# Refining an antibody Fv against an Mrr domain protein

The target is a restriction endonuclease type IV Mrr domain-containing protein from Enterobacterales.

Target sequence: MIAKGYKLPHEFPHESFIQEVLEDFFESEGYSIIEEKPIDIKCSNADKNETWIIEVKGKTSQIGLDFKTCLGQIVMRMNNPDYIYAIAMPDIEQYHKQVNKVSSKIAAKINLNWIFVSDKGTIEIIRNCD

Starting Fv, numbered sequentially along each chain: VH: EVQLQESGPSLVKPSQTLSLTCSVTGDSVSIASWSWIRKFPGNKLEYMGYINVVGNTYYHPSLKSRISITRDTSKNQYYLQLNSVTTEDTATYYCARWRKGYWGQGTSVTVSS VL: DIVLTQSPATLSVTPGDSVSLSCRASQSVSTLLHWYQQKSHESPRLLIKYATSLQSGIPSRFSGSGSGTDFTLSINSVETEDFGMYFCQQTRSRPWTFGGGTKLEIK

The predicted pose of the binder on its target:
Amino acid sequence: MIAKGYKLPHEFPHESFIQEVLEDFFESEGYSIIEEKPIDIKCSNADKNETWIIEVKGKTSQIGLDFKTCLGQIVMRMNNPDYIYAIAMPDIEQYHKQVNKVSSKIAAKINLNWIFVSDKGTIEIIRNCD
Amino acid sequence: EVQLQESGPSLVKPSQTLSLTCSVTGDSVSIASWSWIRKFPGNKLEYMGYINVVGNTYYHPSLKSRISITRDTSKNQYYLQLNSVTTEDTATYYCARWRKGYWGQGTSVTVSS
Amino acid sequence: DIVLTQSPATLSVTPGDSVSLSCRASQSVSTLLHWYQQKSHESPRLLIKYATSLQSGIPSRFSGSGSGTDFTLSINSVETEDFGMYFCQQTRSRPWTFGGGTKLEIK
């Protein structure tokens, strides 16, 4: 018997839910999903001349710490200036607050973008532009 | 390790509904997209459709009026329902998590009076 | 619908031969073309995703090439376990479709 109040793994807002929704989305948009550890999602579309590097986070008890850690991880993977970098998160207020602390101008200079995924699988991509 | 197993009738009469179950172990049905694919006599493969992680479905247009794919996350199963079958629906039916290459063993279904 | 035409329909070879199987799409599928093997009484086995990406656990004698409309699966030095059916599949445009298959058989 599962105790009341604990969330099952792999459901929204768990990281694996976010990852699966995004892989389905990018594949449906004509992207190839490239397996390359330790990257959570790498995908490319030759027709659009795009390659995305995406770090995926779920909701945890330490959202602020996890967001900062994820920023460090994605920045350390910025080895190709032509790639599009993003952090993907559940569409919850706590992550929106974290994202709002980051200058969109600074994010644009390093081609860092935000992706929010809802519990209904709705995807919002926020491209940071110069 | 993810395993998929089809179950259901091996014989269905024309005009009836074909109902198949895919039982999944080693992973949760709620975390992925799950597919039904069939192989006709003569080795012709048809991608019938899928149900995604949020419960939305895609169906092959030729089947859209009579196919239904559903899931039951509490039983860790997903289902195929194909209404108004004809002898042309005779095939081996596979459940699959196609993107990861996990397929069931297949179940042979004959539509005959 | 995108039609995938596989050739030849049957390929008879001796173990140790190197072979190439063709898949041609009726319109561009970019690199969204995948290859499967199906042996008698088994379910399909994914060999190659996205035209060129070899699946984990698949022997390195298998390779894929091509983009757009013309794709090739190559088997370098066929082994006895390789005999069976080979199918290509496209996922560029719905409905997703399979080719008619190539039967690889012992000479």

All structures and binding outcomes here are predictions from modeled interfaces, not measurements.

## 1. Heavy-chain N52→T and light-chain Y50→K

Heavy-chain N52 has no lasting contact with the target, while light-chain Y50 hydrogen-bonds to target E27 and rests against S32 and I33. The mutant ranks far lower than the starting design, which remains the baseline. It cannot be placed reliably on the target. Losing the tyrosine's ring and hydroxyl is a plausible cause, though either change could be responsible.

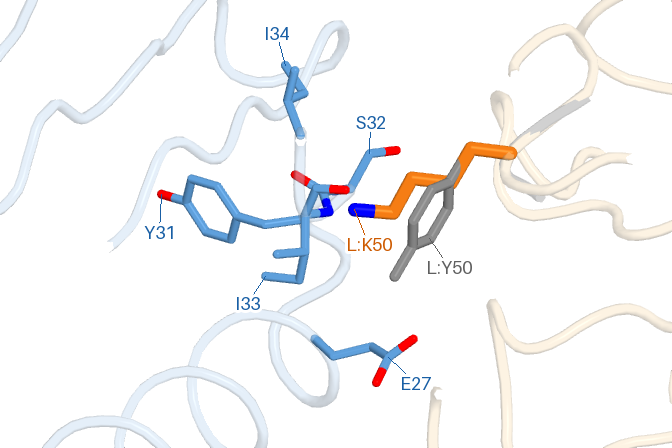
Light-chain Y50→K, overlaid on the baseline pose, with the old side chain gray, the new one orange and target residues, including E27, S32 and I33, blue. Throughout, dashed lines are the polar contacts of just the one model drawn; the text counts only contacts that most of the models share.

## 2. Heavy-chain R99→K

R99, in CDR-H3, forms salt bridges with target E20, E23, D24 and E27. With lysine, the rank is about the same, and arginine stays. Lysine keeps the positive charge but only grazes target E27. The contacts do not explain why losing the bridges costs so little.

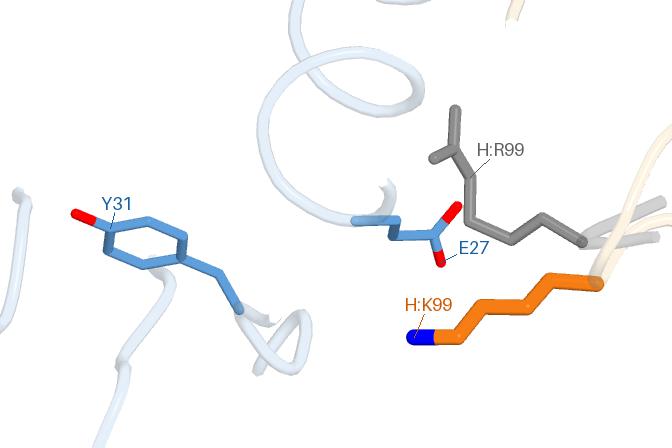
Heavy-chain R99→K near target E27 and Y31, with the baseline overlaid on the mutant's pose.

## 3. Heavy-chain K100→T

K100 makes only glancing contact with target E23. Threonine ranks lower and is dropped. No dependable pose emerges, but the lysine's charge may help attract this acidic surface even without a close contact.

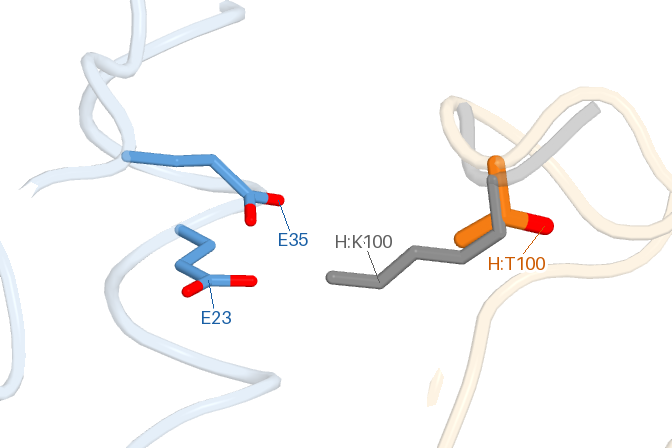
Heavy-chain K100→T, overlaid on the baseline pose, near target E23 and E35.

## 4. Heavy-chain I31→S and light-chain S53→A

Heavy-chain I31, in CDR-H1, brushes target E20, and light-chain S53 has no regular partner on the target. The pair ranks roughly level with the baseline and is not kept. In a shifted pose, heavy-chain S31 lies against target H10, while the alanine stays unengaged. One small contact may simply replace another.

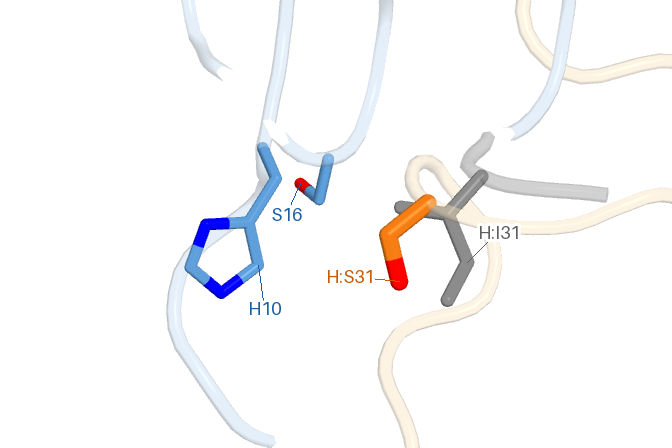
Heavy-chain I31→S beside target H10 and S16.

## 5. Heavy-chain I31→S and light-chain A51→V

The same change near target E20 now accompanies one at light-chain A51, which makes no consistent contact. Again the rank hardly moves, so the baseline holds. The pose shifts, the serine meets target H10, and the new valine finds no partner. Heavy-chain V53 and W98 gain packing with target E20 and D24, respectively, as does light-chain L32 with target E27. Extra contacts alone evidently do not ensure stronger predicted binding.

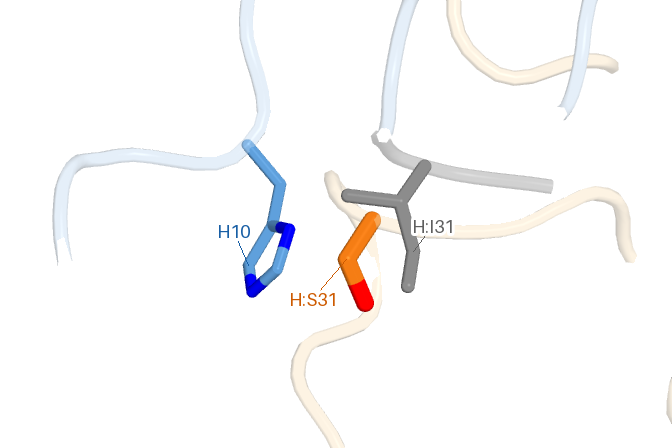
Heavy-chain I31→S next to target H10.

## 6. Heavy-chain V29→N and light-chain W96→Y

Neither V29 in CDR-H1 nor W96 in CDR-L3 holds a contact with the target. This mutant ranks higher and becomes the baseline. Heavy-chain N29 makes a backbone hydrogen bond to target H10, while light-chain Y96 remains without a partner. As the pose shifts, heavy-chain V53 meets target E20, and light-chain framework residue K49 forms a salt bridge with target E35. The benefit may come from this reseating, and neither change can claim it alone.

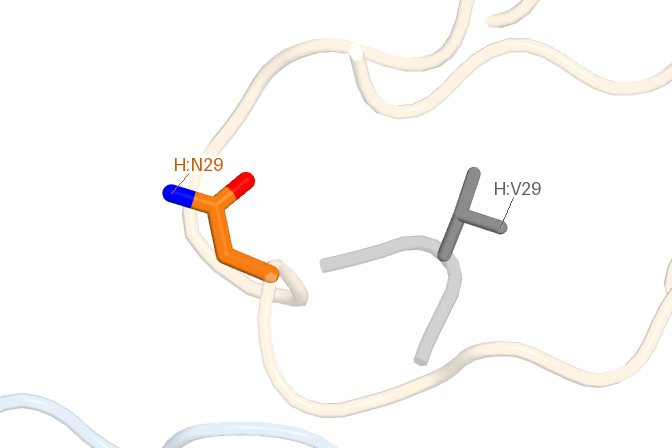
Heavy-chain V29→N, with the previous baseline overlaid on the mutant's pose and no target residue near enough to draw.

## 7. Heavy-chain V54→N

V54, in CDR-H2, sits against target F17 and K120. The change lowers the rank, so valine stays. Asparagine hydrogen-bonds to the backbone of target I123 in a different pose. A phenyl ring and the carbon stem of a lysine probably suit a nonpolar neighbor better than an amide.

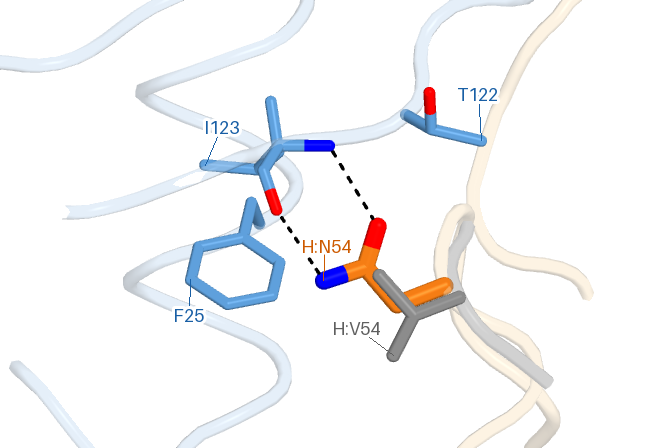
Heavy-chain V54→N near target F25, T122 and I123, with the baseline overlaid on the mutant's pose.

## 8. Heavy-chain S30→Y and light-chain R94→M

Heavy-chain S30 touches target L8, whereas light-chain R94 has no persistent contact. Together the changes rank lower and are discarded. The tyrosine leans on target H10 instead of L8, and the methionine stays unengaged. The ring may be too bulky here, or removing a positive charge may weaken the expected attraction to the acidic site.

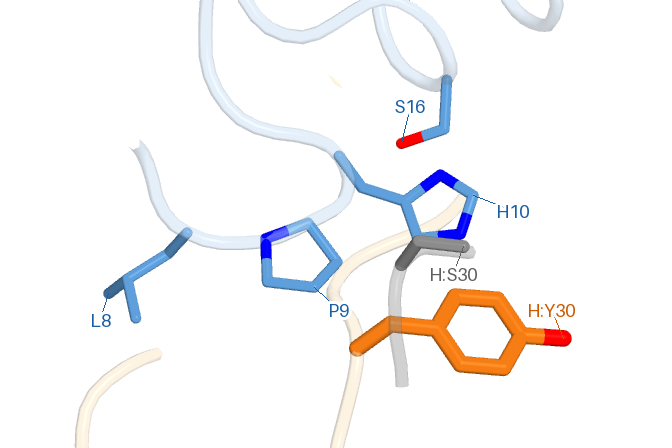
Heavy-chain S30→Y among target L8, P9, H10 and S16.

## 9. Heavy-chain S30→I and light-chain R94→P

The serine beside target L8 and the unpartnered arginine are replaced again. This pair also ranks lower, leaving the baseline intact. In a shifted pose, isoleucine reaches both target L8 and H10, while proline gains no contact. Mutants 8 and 9 both enlarge the serine and remove the arginine, so size and charge remain competing explanations.

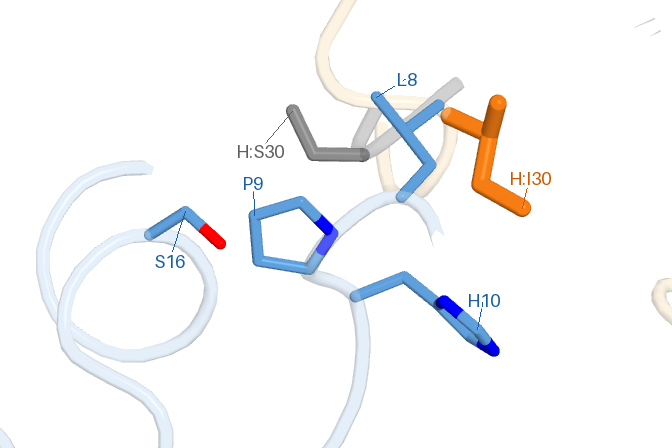
Heavy-chain S30→I among target L8, P9, H10 and S16.

## 10. Heavy-chain W34→V and V53→P, with light-chain R92→K

Heavy-chain W34 does not engage the target, heavy-chain V53 lies against target F17, E20 and V21, and light-chain R92 skims target G30 and D47. The combination ranks higher, and all three changes enter the baseline.

The pose shifts, with heavy-chain P53 settling on target helix residues E20, V21 and D24, and light-chain K92 forming a salt bridge with target D47. Heavy-chain V34 has no partner. Heavy-chain N52 gains a hydrogen bond to target D24, while heavy-chain R97 loses its bridge to target E20. A stiffer CDR-H2 and the new charge pair could both contribute, but this mutant cannot separate them.

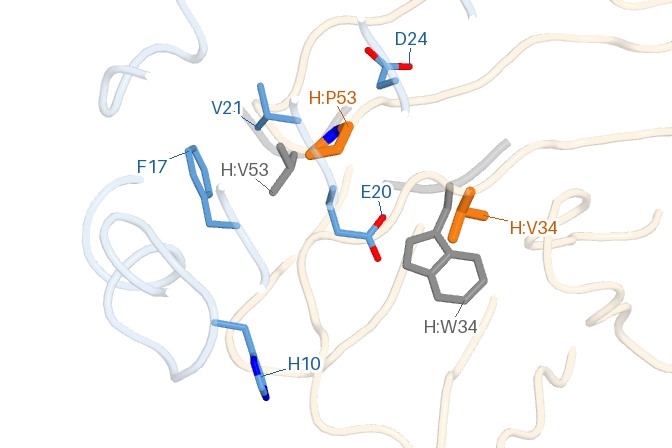
Heavy-chain V53→P and W34→V with target H10, F17, E20, V21 and D24.

## 11. Light-chain T91→S

T91, in CDR-L3, just reaches target E27. Serine leaves the rank essentially unchanged and is not adopted. It keeps the same faint contact, although heavy-chain W98 no longer rests on target E27. The threonine's methyl group seems to matter little.

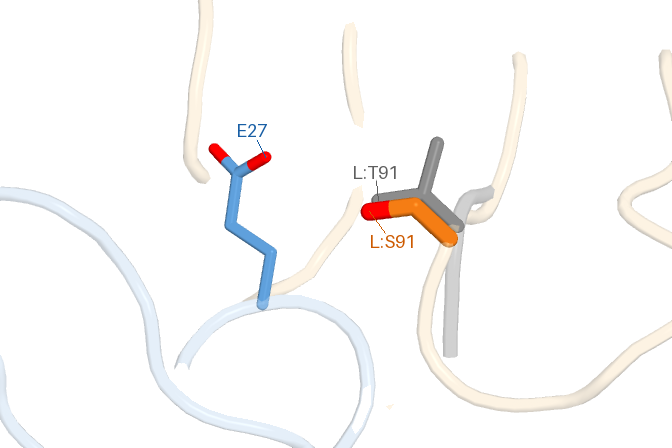
Light-chain T91→S beside target E27.

## 12. Heavy-chain Y50→N

This CDR-H2 tyrosine is in marginal contact with target D24. Asparagine ranks higher and is carried forward. Its own contact is just as slight, but heavy-chain N52 now nestles against target D24 and light-chain Y96 hydrogen-bonds to target E27, while heavy-chain R99 loses its packing on that glutamate. Removing the large ring probably lets nearby polar groups fit the acidic helix better.

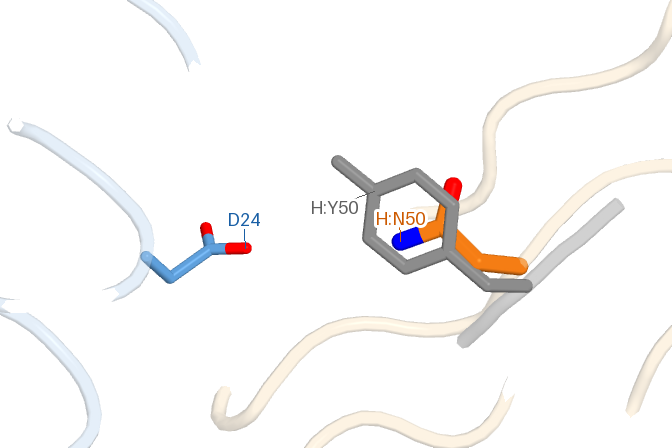
Heavy-chain Y50→N beside target D24.

## 13. Heavy-chain P53→V

This change restores the original valine where proline touches target E20, V21 and D24. The reversion ranks lower, so proline stays. Valine contacts target F17, E20 and V21 in a shifted pose. Heavy-chain N29 loses its hydrogen bond to target E20, and heavy-chain I31 leaves target F17 and E20. Gains elsewhere, including a salt bridge from heavy-chain R99 to target D24, apparently do not compensate. This single change shows that proline contributes, perhaps by holding a pose that also seats CDR-H1.

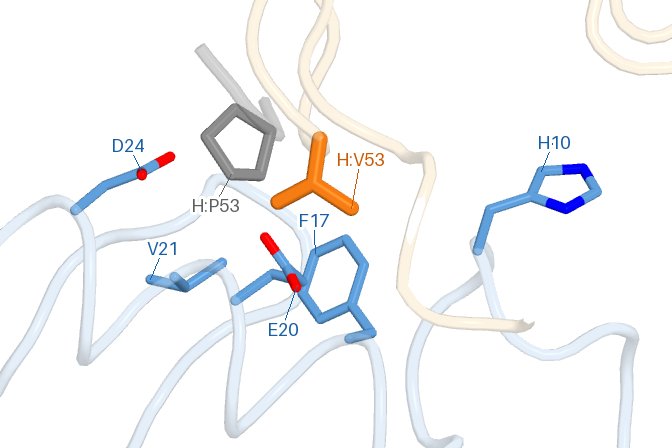
Heavy-chain P53→V with target H10, F17, E20, V21 and D24.

## 14. Light-chain K92→N

K92 forms a salt bridge with target D47. With asparagine the design ranks far lower, and lysine is retained. The shorter, neutral side chain loses touch with the target, and the pose shifts. Heavy-chain N29 and I31 give up the same contacts as in mutant 13, while I31 moves onto target P9 and light-chain T31 hydrogen-bonds to target S32. The charge pair likely acts as an anchor that helps orient both chains.

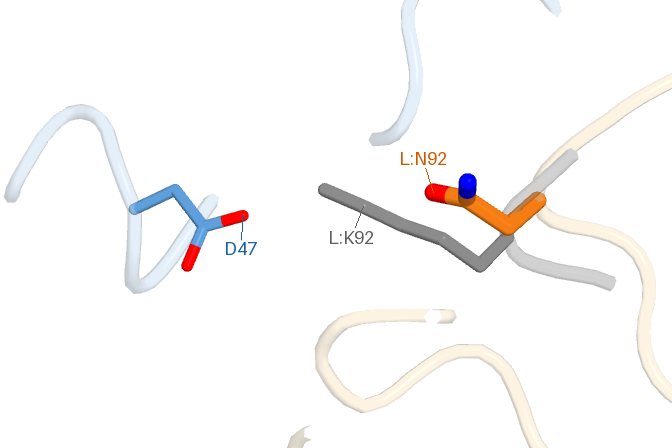
Light-chain K92→N beside target D47.

## 15. Heavy-chain V54→R and R99→Y

Heavy-chain V54 rests on target F17 and K120, while heavy-chain R99 bridges to target E23 and E27 and lies against I33. The mutant ranks far lower and is set aside. Its pose is too uncertain to assign contacts. The new arginine may repel target K120, and tyrosine cannot form salt bridges. Since lysine is tolerated at heavy-chain 99 without those bridges, any penalty there may instead reflect lost charge or added bulk.

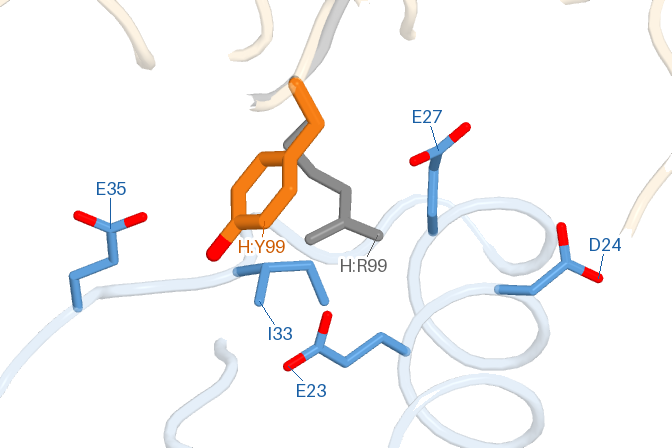
Heavy-chain R99→Y, overlaid on the baseline pose, near target E23, D24, E27, I33 and E35.

## 16. Light-chain L32→V, K49→R and Y50→S

Light-chain L32 touches target G30 and S32, and light-chain K49 pairs with target E35. Light-chain Y50 covers target S32 and I33 and hydrogen-bonds to the latter's backbone. These changes rank lower, and the baseline stands. In a different pose, the valine touches only target S32, the arginine scarcely reaches target E35, and the serine lies against that glutamate and hydrogen-bonds to it. The new bond probably cannot repay the lost salt bridge and packing, though each change's share is unknown.

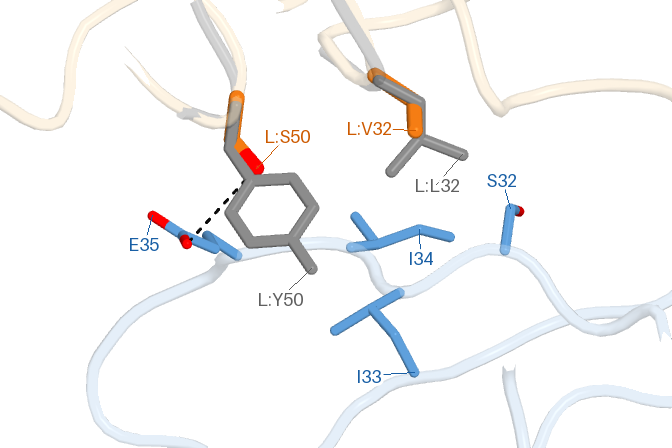
Light-chain L32→V and Y50→S near target S32, I33, I34 and E35, with the baseline overlaid on the mutant's pose.

## The final design and what the predictions favor

Mutant 12 is the best design and ranks far higher than the start, with a confidently predicted interface. It carries heavy-chain V29→N, W34→V, Y50→N and V53→P, plus light-chain R92→K and W96→Y.

Final Fv: VH: EVQLQESGPSLVKPSQTLSLTCSVTGDSNSIASVSWIRKFPGNKLEYMGNINPVGNTYYHPSLKSRISITRDTSKNQYYLQLNSVTTEDTATYYCARWRKGYWGQGTSVTVSS VL: DIVLTQSPATLSVTPGDSVSLSCRASQSVSTLLHWYQQKSHESPRLLIKYATSLQSGIPSRFSGSGSGTDFTLSINSVETEDFGMYFCQQTKSRPYTFGGGTKLEIK

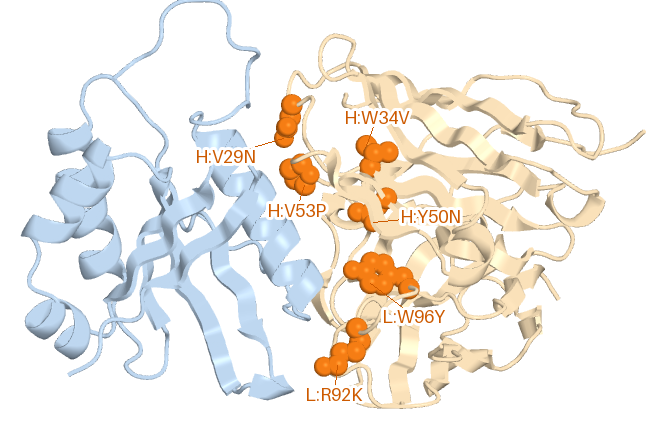
The final complex, with the target pale blue, the binder pale orange and side chains that differ from the start as orange spheres.

The predictions favor positive side chains facing this acidic site. The clearest case is light-chain K92 at target D47, joined by light-chain K49 at target E35 and heavy-chain R99 at target E23 and E27. Neutral hydrogen-bond donors complement them, with heavy-chain N29 and N52 meeting target E20 and D24, and light-chain Y96 meeting target E27.

For shape, the models favor a rigid proline at heavy-chain 53 against the target helix, a nonpolar valine at heavy-chain 54 beside target F17, and asparagine over tyrosine at heavy-chain 50. Heavy-chain S28, N29 and I31 gather around target H10, heavy-chain W98 rests on target E27, and the large side chains of light-chain L32 and Y50 cover the target loop around S32.

The predictions argue against removing the charge at light-chain 92 or heavy-chain 100, or making heavy-chain 54 polar. Less certainly, because the changes come in combinations, they disfavor replacing light-chain Y50, enlarging heavy-chain S30, and neutralizing heavy-chain R99 or light-chain R94.